# A nanobody against a DUF4145 domain-containing protein

The site on this Hyphomicrobiales DUF4145 domain-containing protein posed a problem of mixed chemistry. Its largely helical surface set hydrophobic side chains among charged and polar ones, so a nanobody had to cover the former without leaving the latter buried and unpaired.

Target sequence: MSYQINDWQIELSKSLLPDGVSVSVPSNVPEEIAITYREAARIADISGRASAAMSRRCLQGMVRHFFDIPTNKRGNLGAELSLVKDRIDSDMWENLLAVRAVGDIGAHMDNNVDQIIDISPDEARILLALIESLFKDWYEVREKRERSSSALKELLASKRTLQREAKQKSIVVADEDSDDE

Starting nanobody: QVQLVESGGGLVQAGGSLRLSCAASERLSIFSPMGWFRQAPGKEREFVAAIWTIDGSTDYADSVKGRFTISRDNNKNTISLQMNSLKPEDTAVYYCAARQLTLRGGRLVPEYHWGQGTQVTVSS

Computed backbone of the complex, before any changes:
């Protein structure tokens, strides 16, 4: 499986207003992921490696859950991301690509005592900020769109019910052959 | 303030080899891949190769696969590009680049670092 770098654009990703953004865990995030994120955040300054392992678990769970990755196509984070590249914003794609191997670090810690990869608190915070960006850009955006769509569908269904009841009272007979333009 | 400095460019005959090096002025995070881009006269800058610090994985443009090898010095902030079987089409200015994830006000902001470039000229 090959990793792809499409563009490292100088202007890409510029924030016009680099603001601090506080993102709570959206209600449509599975609770197991939310719990793991909160624990990763608590321990980031104590153990960068433990926080990173929890963050990797969050990231992979979020990709699987948000994109409904089928069980038979599950693998490492990079492989799963490649399945859905076309559905991810290019800036977010590059961020995820940059961190994709973090899951492999956790697997090797138990088997390779001689080569321990050090994860600084700053690096652990980068992973947390990535998760928080996904809460905002993926989960919050999806929830807002779903609420708007559901409200519209309920309004349309109510209108159709009222129209059907009016027709049953013999109010409109001939217009059922109307020209559709 | 990360600075990237390339070296190793020059003139070589077709079929020859060159090795480029790029040194970063400070250690980049494990989430900051480094790589090479090139720009021939009158053409847009194009991707050549990249290496990820976190696991050592690499990626290459199709036009250089099998001929170029990117590597990283384990104890230094240095990457290298071994260029074999060079062709006149490889003539370009080669730029070292890095993409560093940073936090500004709690937001992820990618910062791009570019070297000054080193000229590679392959004569026929």
């Amino acid at each position: 499986m090959s990793y792809q770098i499409n563009d490292w654009q100088i202007e890409l990703s510029k924030s016009l207003l680099p603001d601090g953004v506080s993102v709570s865990v959206p209600s449509n995030v599975p609770e197991e992921i939310a719990i793991t994120y909160r624990e990763a955040a608590r321990i980031a300054d104590i153990s960068g490696r433990a926080s990173a392992a929890m963050s990797r678990r969050c990231l992979q769970g979020m990709v699987r859950h948000f994109f409904d990755i089928p069980t038979n196509k599950r693998g490492n984070l990079g492989a799963e991301l490649s399945l859905v590249k076309d559905r991810i914003d290019s800036d977010m794609w590059e961020n995820l690509l940059a961190v994709r191997a973090v899951g492999d670090i956790g697997a090797h810690m138990d088997n390779n005592v001689d080569q321990i990869i050090d994860i600084s608190p700053d690096e652990a915070r980068i992973l947390l900020a990535l998760i928080e960006s996904l809460f905002k850009d993926w989960y919050e955006v999806r929830e807002k769109r779903e609420r708007s769509s559901s409200a519209l569908k309920e309004l349309l269904a109510s209108k159709r019910t009222l129209q059907r009841e009016a027709k049953q009272k013999s109010i409109v007979v001939a217009d059922e052959d109307s020209d559709d333009e | 303030q990360v600075q990237l400095v390339e070296s190793g460019g020059g003139l070589v005959q077709a079929g020859g080899s060159l090795r480029l090096s790029c040194a970063a002025s400070e250690r980049l995070s494990i989430f900051s891949p480094m790589g090479w881009f090139r720009q021939a006269p009158g053409k847009e800058r194009e991707f050549v190769a990249a290496i990820w610090t976190i696991d050592g994985s690499t990626d290459y443009a199709d036009s250089v696969k099998g001929r170029f090898t990117i590597s990283r010095d384990n104890n230094k902030n240095t990457i290298s590009l071994q260029m074999n079987s060079l062709k006149p089409e490889d003539t370009a200015v080669y730029y070292c680049a890095a993409r560093q994830l940073t936090l500004r006000g709690g937001r992820l902001v990618p910062e791009y670092h570019w070297g000054q470039g080193t000229q590679v000229t392959v004569s026929s």

All structures and outcomes were computed, with each effect judged by comparing predicted interfaces, and nothing was measured. Numbering runs sequentially along each chain, not by an antibody scheme. Changes always refer to the binder, and the starting design served as the first lead.

## 1. S57→P + P110→D

S57 in CDR2 hydrogen-bonded to target R100, while P110 in CDR3 had no stable partner. Predicted affinity stood far below that of the current lead. No reliable complex emerged. Proline cannot make serine's bond and restricts the backbone, but the new aspartate may also have contributed.

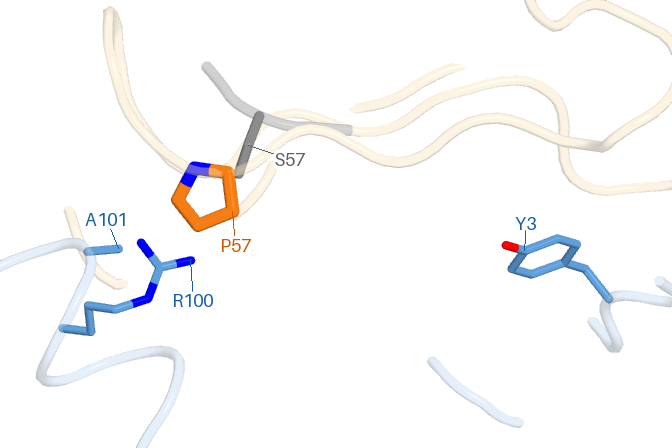
S57→P near target Y3, R100 and A101, with the old side chain gray, the new one orange and target residues blue. The close-ups each come from a single predicted structure, whose polar contacts are dashed; some don't hold up in repeat predictions, and the text doesn't count them.

## 2. P33→Y + G105→N

P33 in CDR1 rested against target W8, and G105 in CDR3 grazed target D19. The computed binding verdict was much worse. The mutant could not be placed with confidence; added bulk or altered loop geometry might explain this.

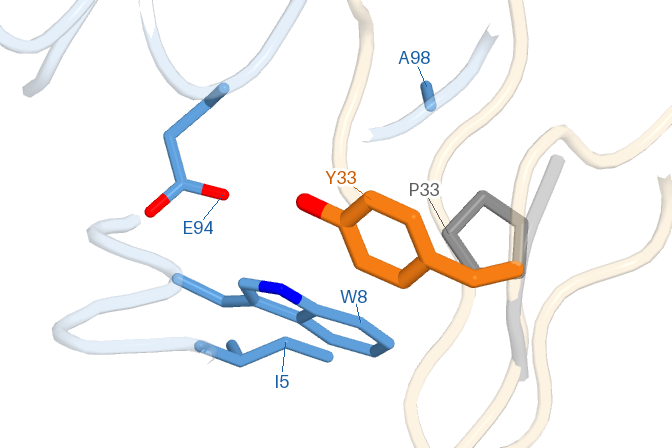
P33→Y overlaid on the earlier pose, with target I5, W8, E94 and A98.

## 3. Y112→Q

Y112 in CDR3 lay against target W8 and Q9. Modelling suggested essentially unchanged binding. Glutamine found no lasting partner and the binder shifted, implying that the ring's contacts were dispensable.

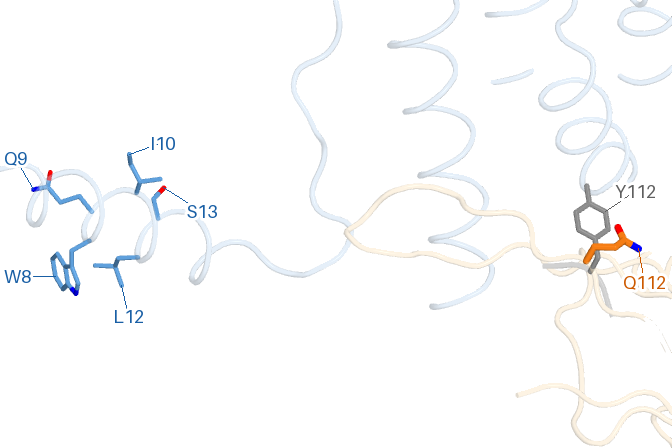
Y112→Q with target W8, Q9, I10, L12 and S13.

## 4. I30→L + I54→V + E111→I

I30 in CDR1 touched target I119 and E123, and its backbone hydrogen-bonded to E123. I54 in CDR2 met target A101, V102 and I105, while E111 in CDR3 had no regular contact. With these changes, predicted affinity rose, and the mutant became the current lead.

L30 kept the E123 interactions and exchanged I119 for I117. V54 retained A101 and I105, and I111 remained unengaged. Binder F31 also gained target A98, and binder L101 gained target N95. The loops may have seated better, though no single change could be credited.

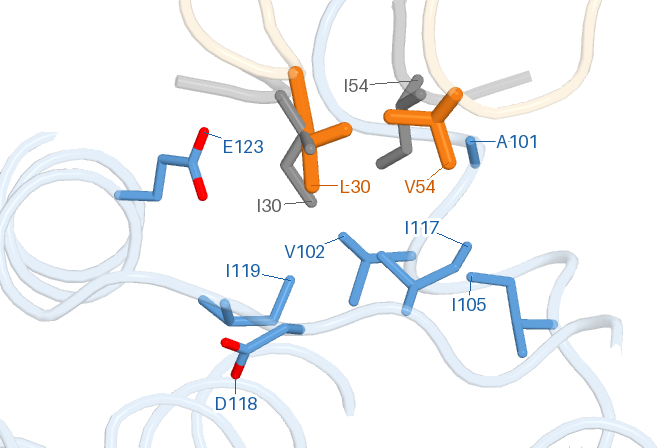
I30→L and I54→V with target A101, V102, I105, I117, D118, I119 and E123.

## 5. L30→N + W52→Q + D55→K

L30 lay against target I117 and E123. In CDR2, W52 touched target L97, and D55 met target A101 near the like-charged D104. Expected affinity stood far below the current lead's. No dependable arrangement was found. Making two hydrophobic residues polar plausibly outweighed any relief of charge repulsion.

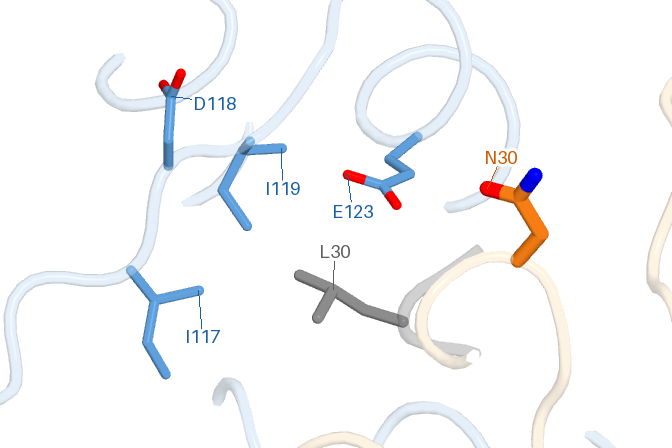
L30→N superimposed on the earlier pose, with target I117, D118, I119 and E123.

## 6. L101→I

L101 in CDR3 sat against target N95 and I126. The predicted verdict on binding was sharply worse, and the binder's placement became uncertain. Isoleucine is the same size as leucine but branches nearer the backbone, so shape probably mattered here beyond hydrophobicity.

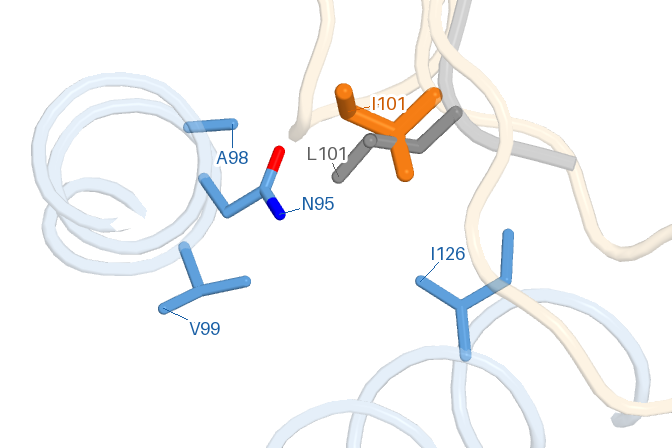
L101→I with target N95, A98, V99 and I126.

## 7. R27→N + L103→P + G106→K

R27 in CDR1 only brushed target E123. In CDR3, L103 contacted target R125 and I126, and G106 skimmed target A129. The calculation suggested much poorer binding and gave no trustworthy complex. Adding a proline and removing a glycine could have reshaped CDR3, although the effects were not separated.

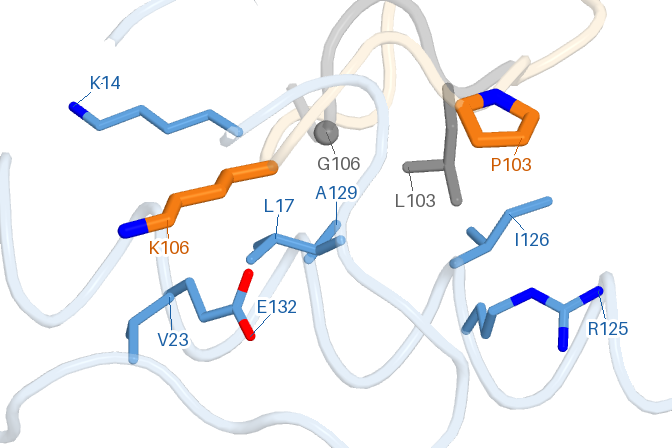
L103→P and G106→K overlaid on the earlier pose, with target K14, L17, V23, R125, I126, A129 and E132.

## 8. S57→L + P110→T

S57 hydrogen-bonded to target R100, and P110 had no consistent partner. Modelled affinity rose, making this mutant the current lead.

The binder shifted. L57 lay against R100, whose long aliphatic stem can suit a hydrophobic neighbour, and T110 lightly touched target E11, L12 and N95. Binder D55 gained a salt bridge to R100, and binder Y112 reached E11. The salt bridge may have more than replaced serine's bond, but either change could have enabled it.

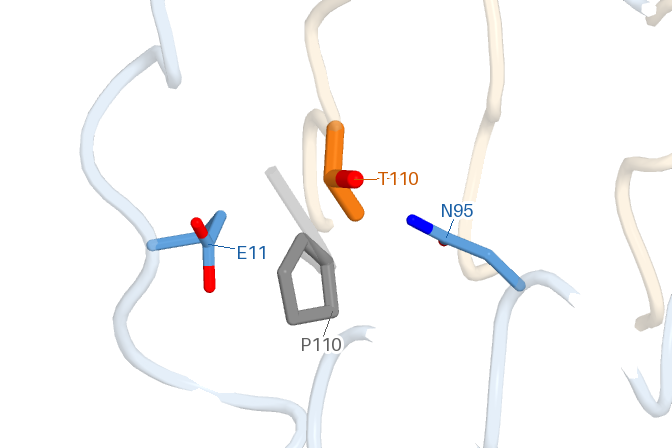
P110→T with target E11 and N95.

## 9. L30→G

L30 contacted target I117 and E123, with a backbone hydrogen bond to the latter. Predicted affinity stood far below that of the current lead, with no credible placement. Glycine could still offer the backbone bond, so lost side-chain packing or a looser CDR1 was the likelier cause.

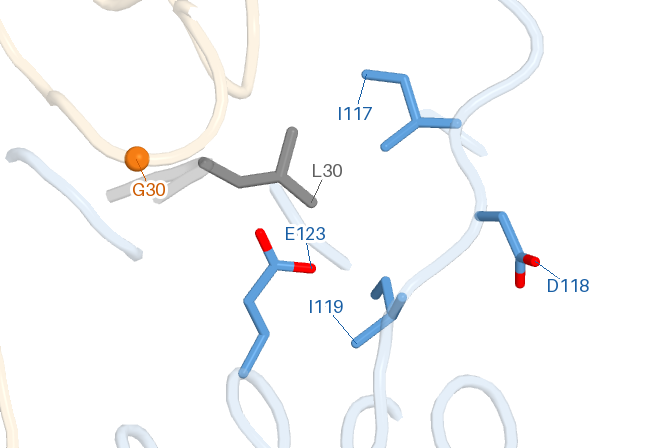
L30→G placed on the earlier pose, with target I117, D118, I119 and E123.

## 10. L30→I + V54→A + Y112→D

L30 touched target I117 and E123, V54 touched target A101, and Y112 met target W8, Q9 and E11. The modelled binding verdict was far worse.

In a shifted complex, I30 held only E123, A54 just reached I117, and D112 had no stable partner. Binder F37, A97 and R99 all lost target W8. Reduced hydrophobic coverage, or a new negative charge near E11, could have been responsible.

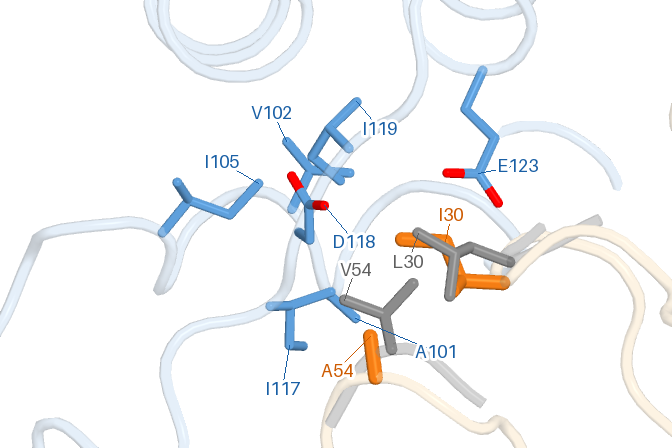
L30→I and V54→A with target A101, V102, I105, I117, D118, I119 and E123.

## 11. L30→V + P33→D

L30 rested on target I117 and E123, while P33 now only grazed target W8 and A98. The prediction suggested much weaker binding and left the arrangement unresolved. Valine might have fallen short of I117, and aspartate would have put charge beside nonpolar groups.

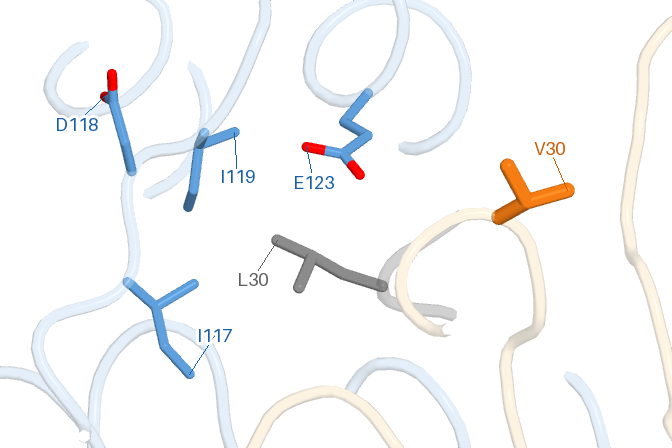
L30→V overlaid on the earlier pose, with target I117, D118, I119 and E123.

## 12. D55→P + T110→L

D55 formed a salt bridge with target R100 and touched A101. T110 brushed target E11, L12 and N95. After both changes, predicted affinity fell.

P55 made no lasting contact. L110 met target L16 and D91 and formed a backbone-to-backbone hydrogen bond with K14. Binder L57 moved from R100 to A101, and binder Y112 traded E11 for a hydrogen bond to D91. These gains apparently did not repay the loss of R100.

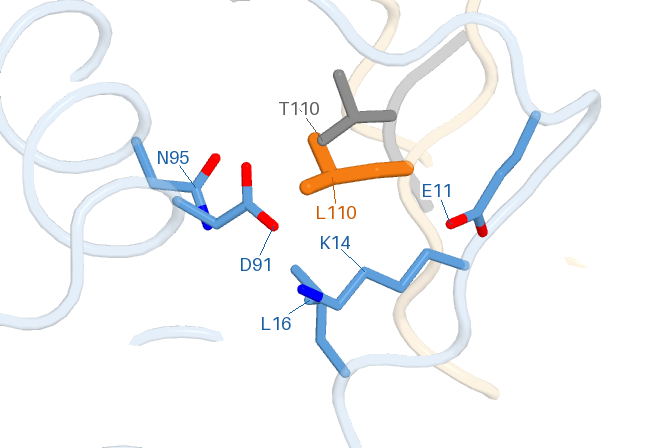
T110→L with target E11, K14, L16, D91 and N95.

## 13. W52→L

W52 lay against target L97. Computed affinity stood below the current lead's. Leucine met target Y3 and I5 instead, and binder D59 also reached Y3. Binder L57 lost target R100, and binder D55 approached the like-charged target D104. The broad indole ring probably helped hold CDR2 in register.

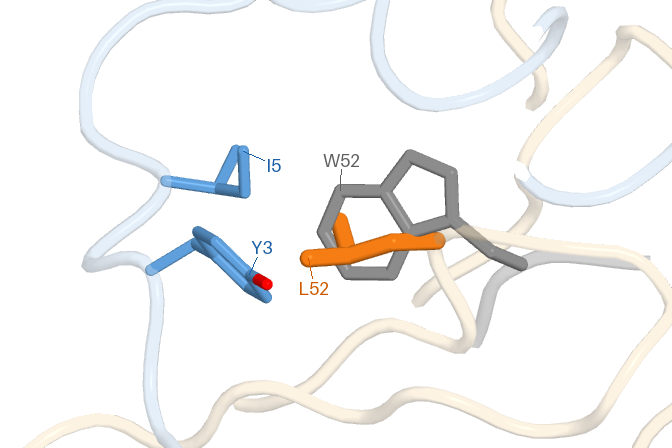
W52→L with target Y3 and I5, the old binder overlaid on the new pose.

## 14. S29→H + L101→Y

S29 in CDR1 touched target E123, and L101 contacted target N95 and I126. Binding was predicted to be much worse, with no well-defined complex. Either ring could have crowded the interface; together with mutant 6, this was consistent with a tight shape requirement at binder position 101.

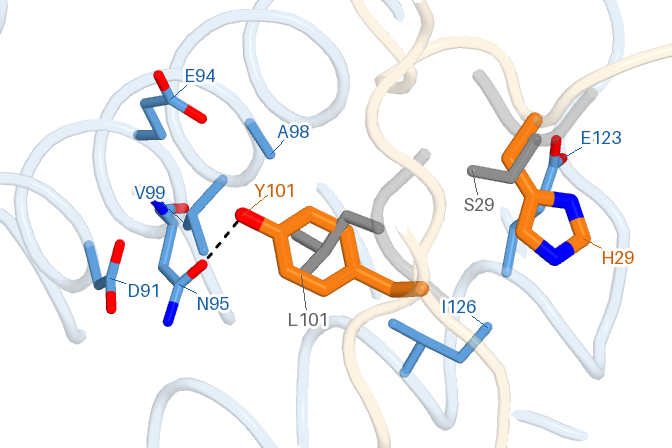
L101→Y and S29→H with target D91, E94, N95, A98, V99, E123 and I126.

## 15. V54→I + L108→F

V54 touched target A101, and L108 in CDR3 met target L16, A129 and L130. Modelling suggested poorer binding.

I54 kept A101. F108 retained A129 and L130, gave up L16, and reached target N95 and I126. Meanwhile, binder L101 lost I126 and binder F31 lost target A98. The ring may have displaced its neighbours, though it was not tested alone.

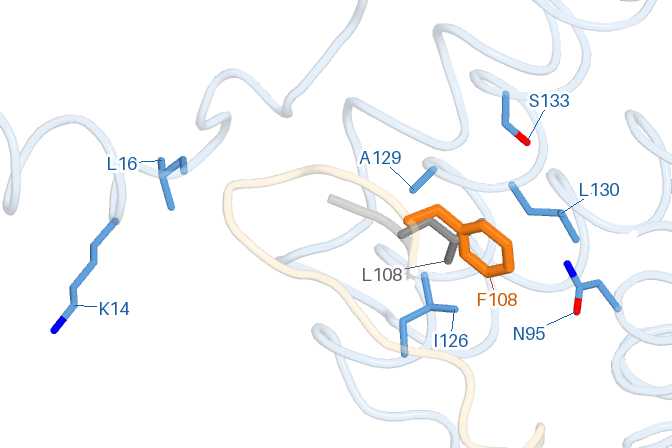
L108→F with target K14, L16, N95, I126, A129, L130 and S133.

## 16. S29→Q + R99→L

S29 contacted target E123. R99 in CDR3 lay against target W8 and E94 and hydrogen-bonded to N95 and the D91 backbone. Expected affinity fell steeply, and the binder could not be positioned reliably. Leucine cannot supply arginine's hydrogen bonds, a likely cost, although Q29 may have shared the blame.

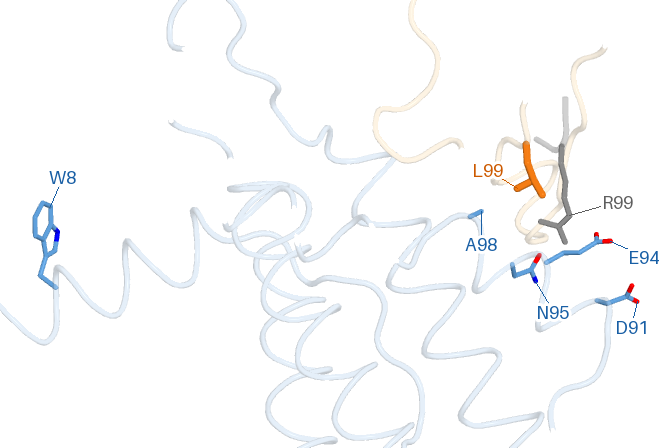
R99→L with target W8, D91, E94, N95 and A98.

## 17. G35→E + V54→I + L103→M

G35 in CDR1 skimmed target W8, V54 touched target A101, and L103 met target R125 and I126. Predicted affinity stood far below that of the current lead. No convincing complex was obtained. Glutamate added bulk and charge where there had been no side chain, making it a plausible but unproven cause.

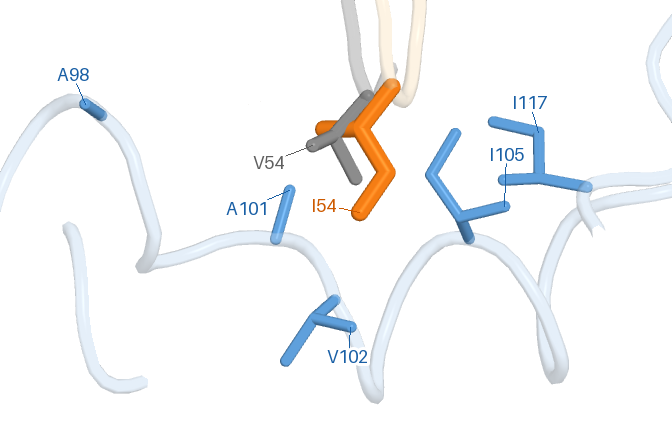
V54→I superimposed on the earlier pose, with target A98, A101, V102, I105 and I117.

## 18. Y112→V

Y112 rested against target W8, Q9 and E11. The computed binding verdict improved, and the mutant became the current lead. Valine had no stable target partner, binder R27 lost a salt bridge to target E123, and binder A97 lost W8. The contacts did not explain the gain.

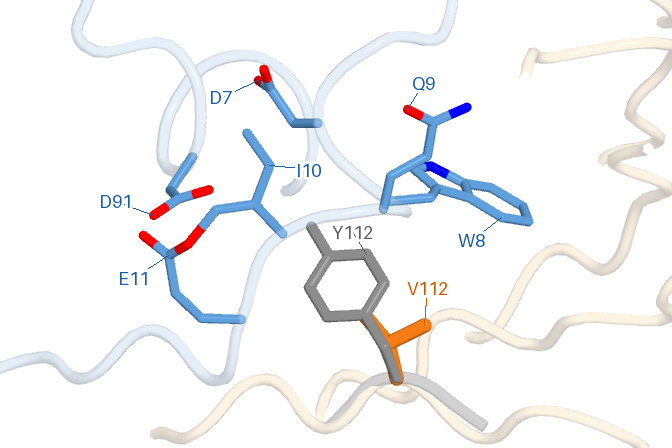
Y112→V with target D7, W8, Q9, I10, E11 and D91.

## What the predictions favored

Mutant 18 was the best overall, carrying I30→L + I54→V + S57→L + P110→T + E111→I + Y112→V. Its predicted binding was far better than the starting design's, with moderate confidence in the interface.

Final nanobody: QVQLVESGGGLVQAGGSLRLSCAASERLSLFSPMGWFRQAPGKEREFVAAIWTVDGLTDYADSVKGRFTISRDNNKNTISLQMNSLKPEDTAVYYCAARQLTLRGGRLVTIVHWGQGTQVTVSS

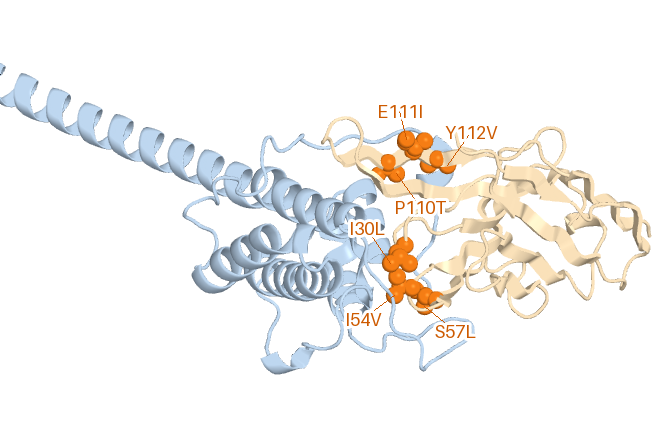
The final complex, with the target pale blue, the binder pale orange and side chains differing from the start as orange spheres.

The predictions favored hydrophobic residues of particular shapes. In CDR1, binder L30 covered target I117 and bonded through its backbone to E123, while binder F31, never varied, spanned target V99, V102, E123, I126 and L127. In CDR2, the large W52 covered target L97 and A98, and the compact V54 met target A101. In CDR3, leucines 101, 103 and 108 lined target N95, R125, I126, A129 and L130.

Two charged binder residues accompanied this packing. D55 paired with target R100, which binder L57 also flanked, and R99 hydrogen-bonded to target N95 and the D91 backbone. Binder position 112 did best as valine and needed no direct contact.

Single changes argued against glycine at binder position 30, leucine at 52 and isoleucine at 101. Combined changes argued, less firmly, against removing D55 or R99, introducing prolines into CDR2 or CDR3, enlarging L108, and adding bulk or charge at binder positions 33 and 35.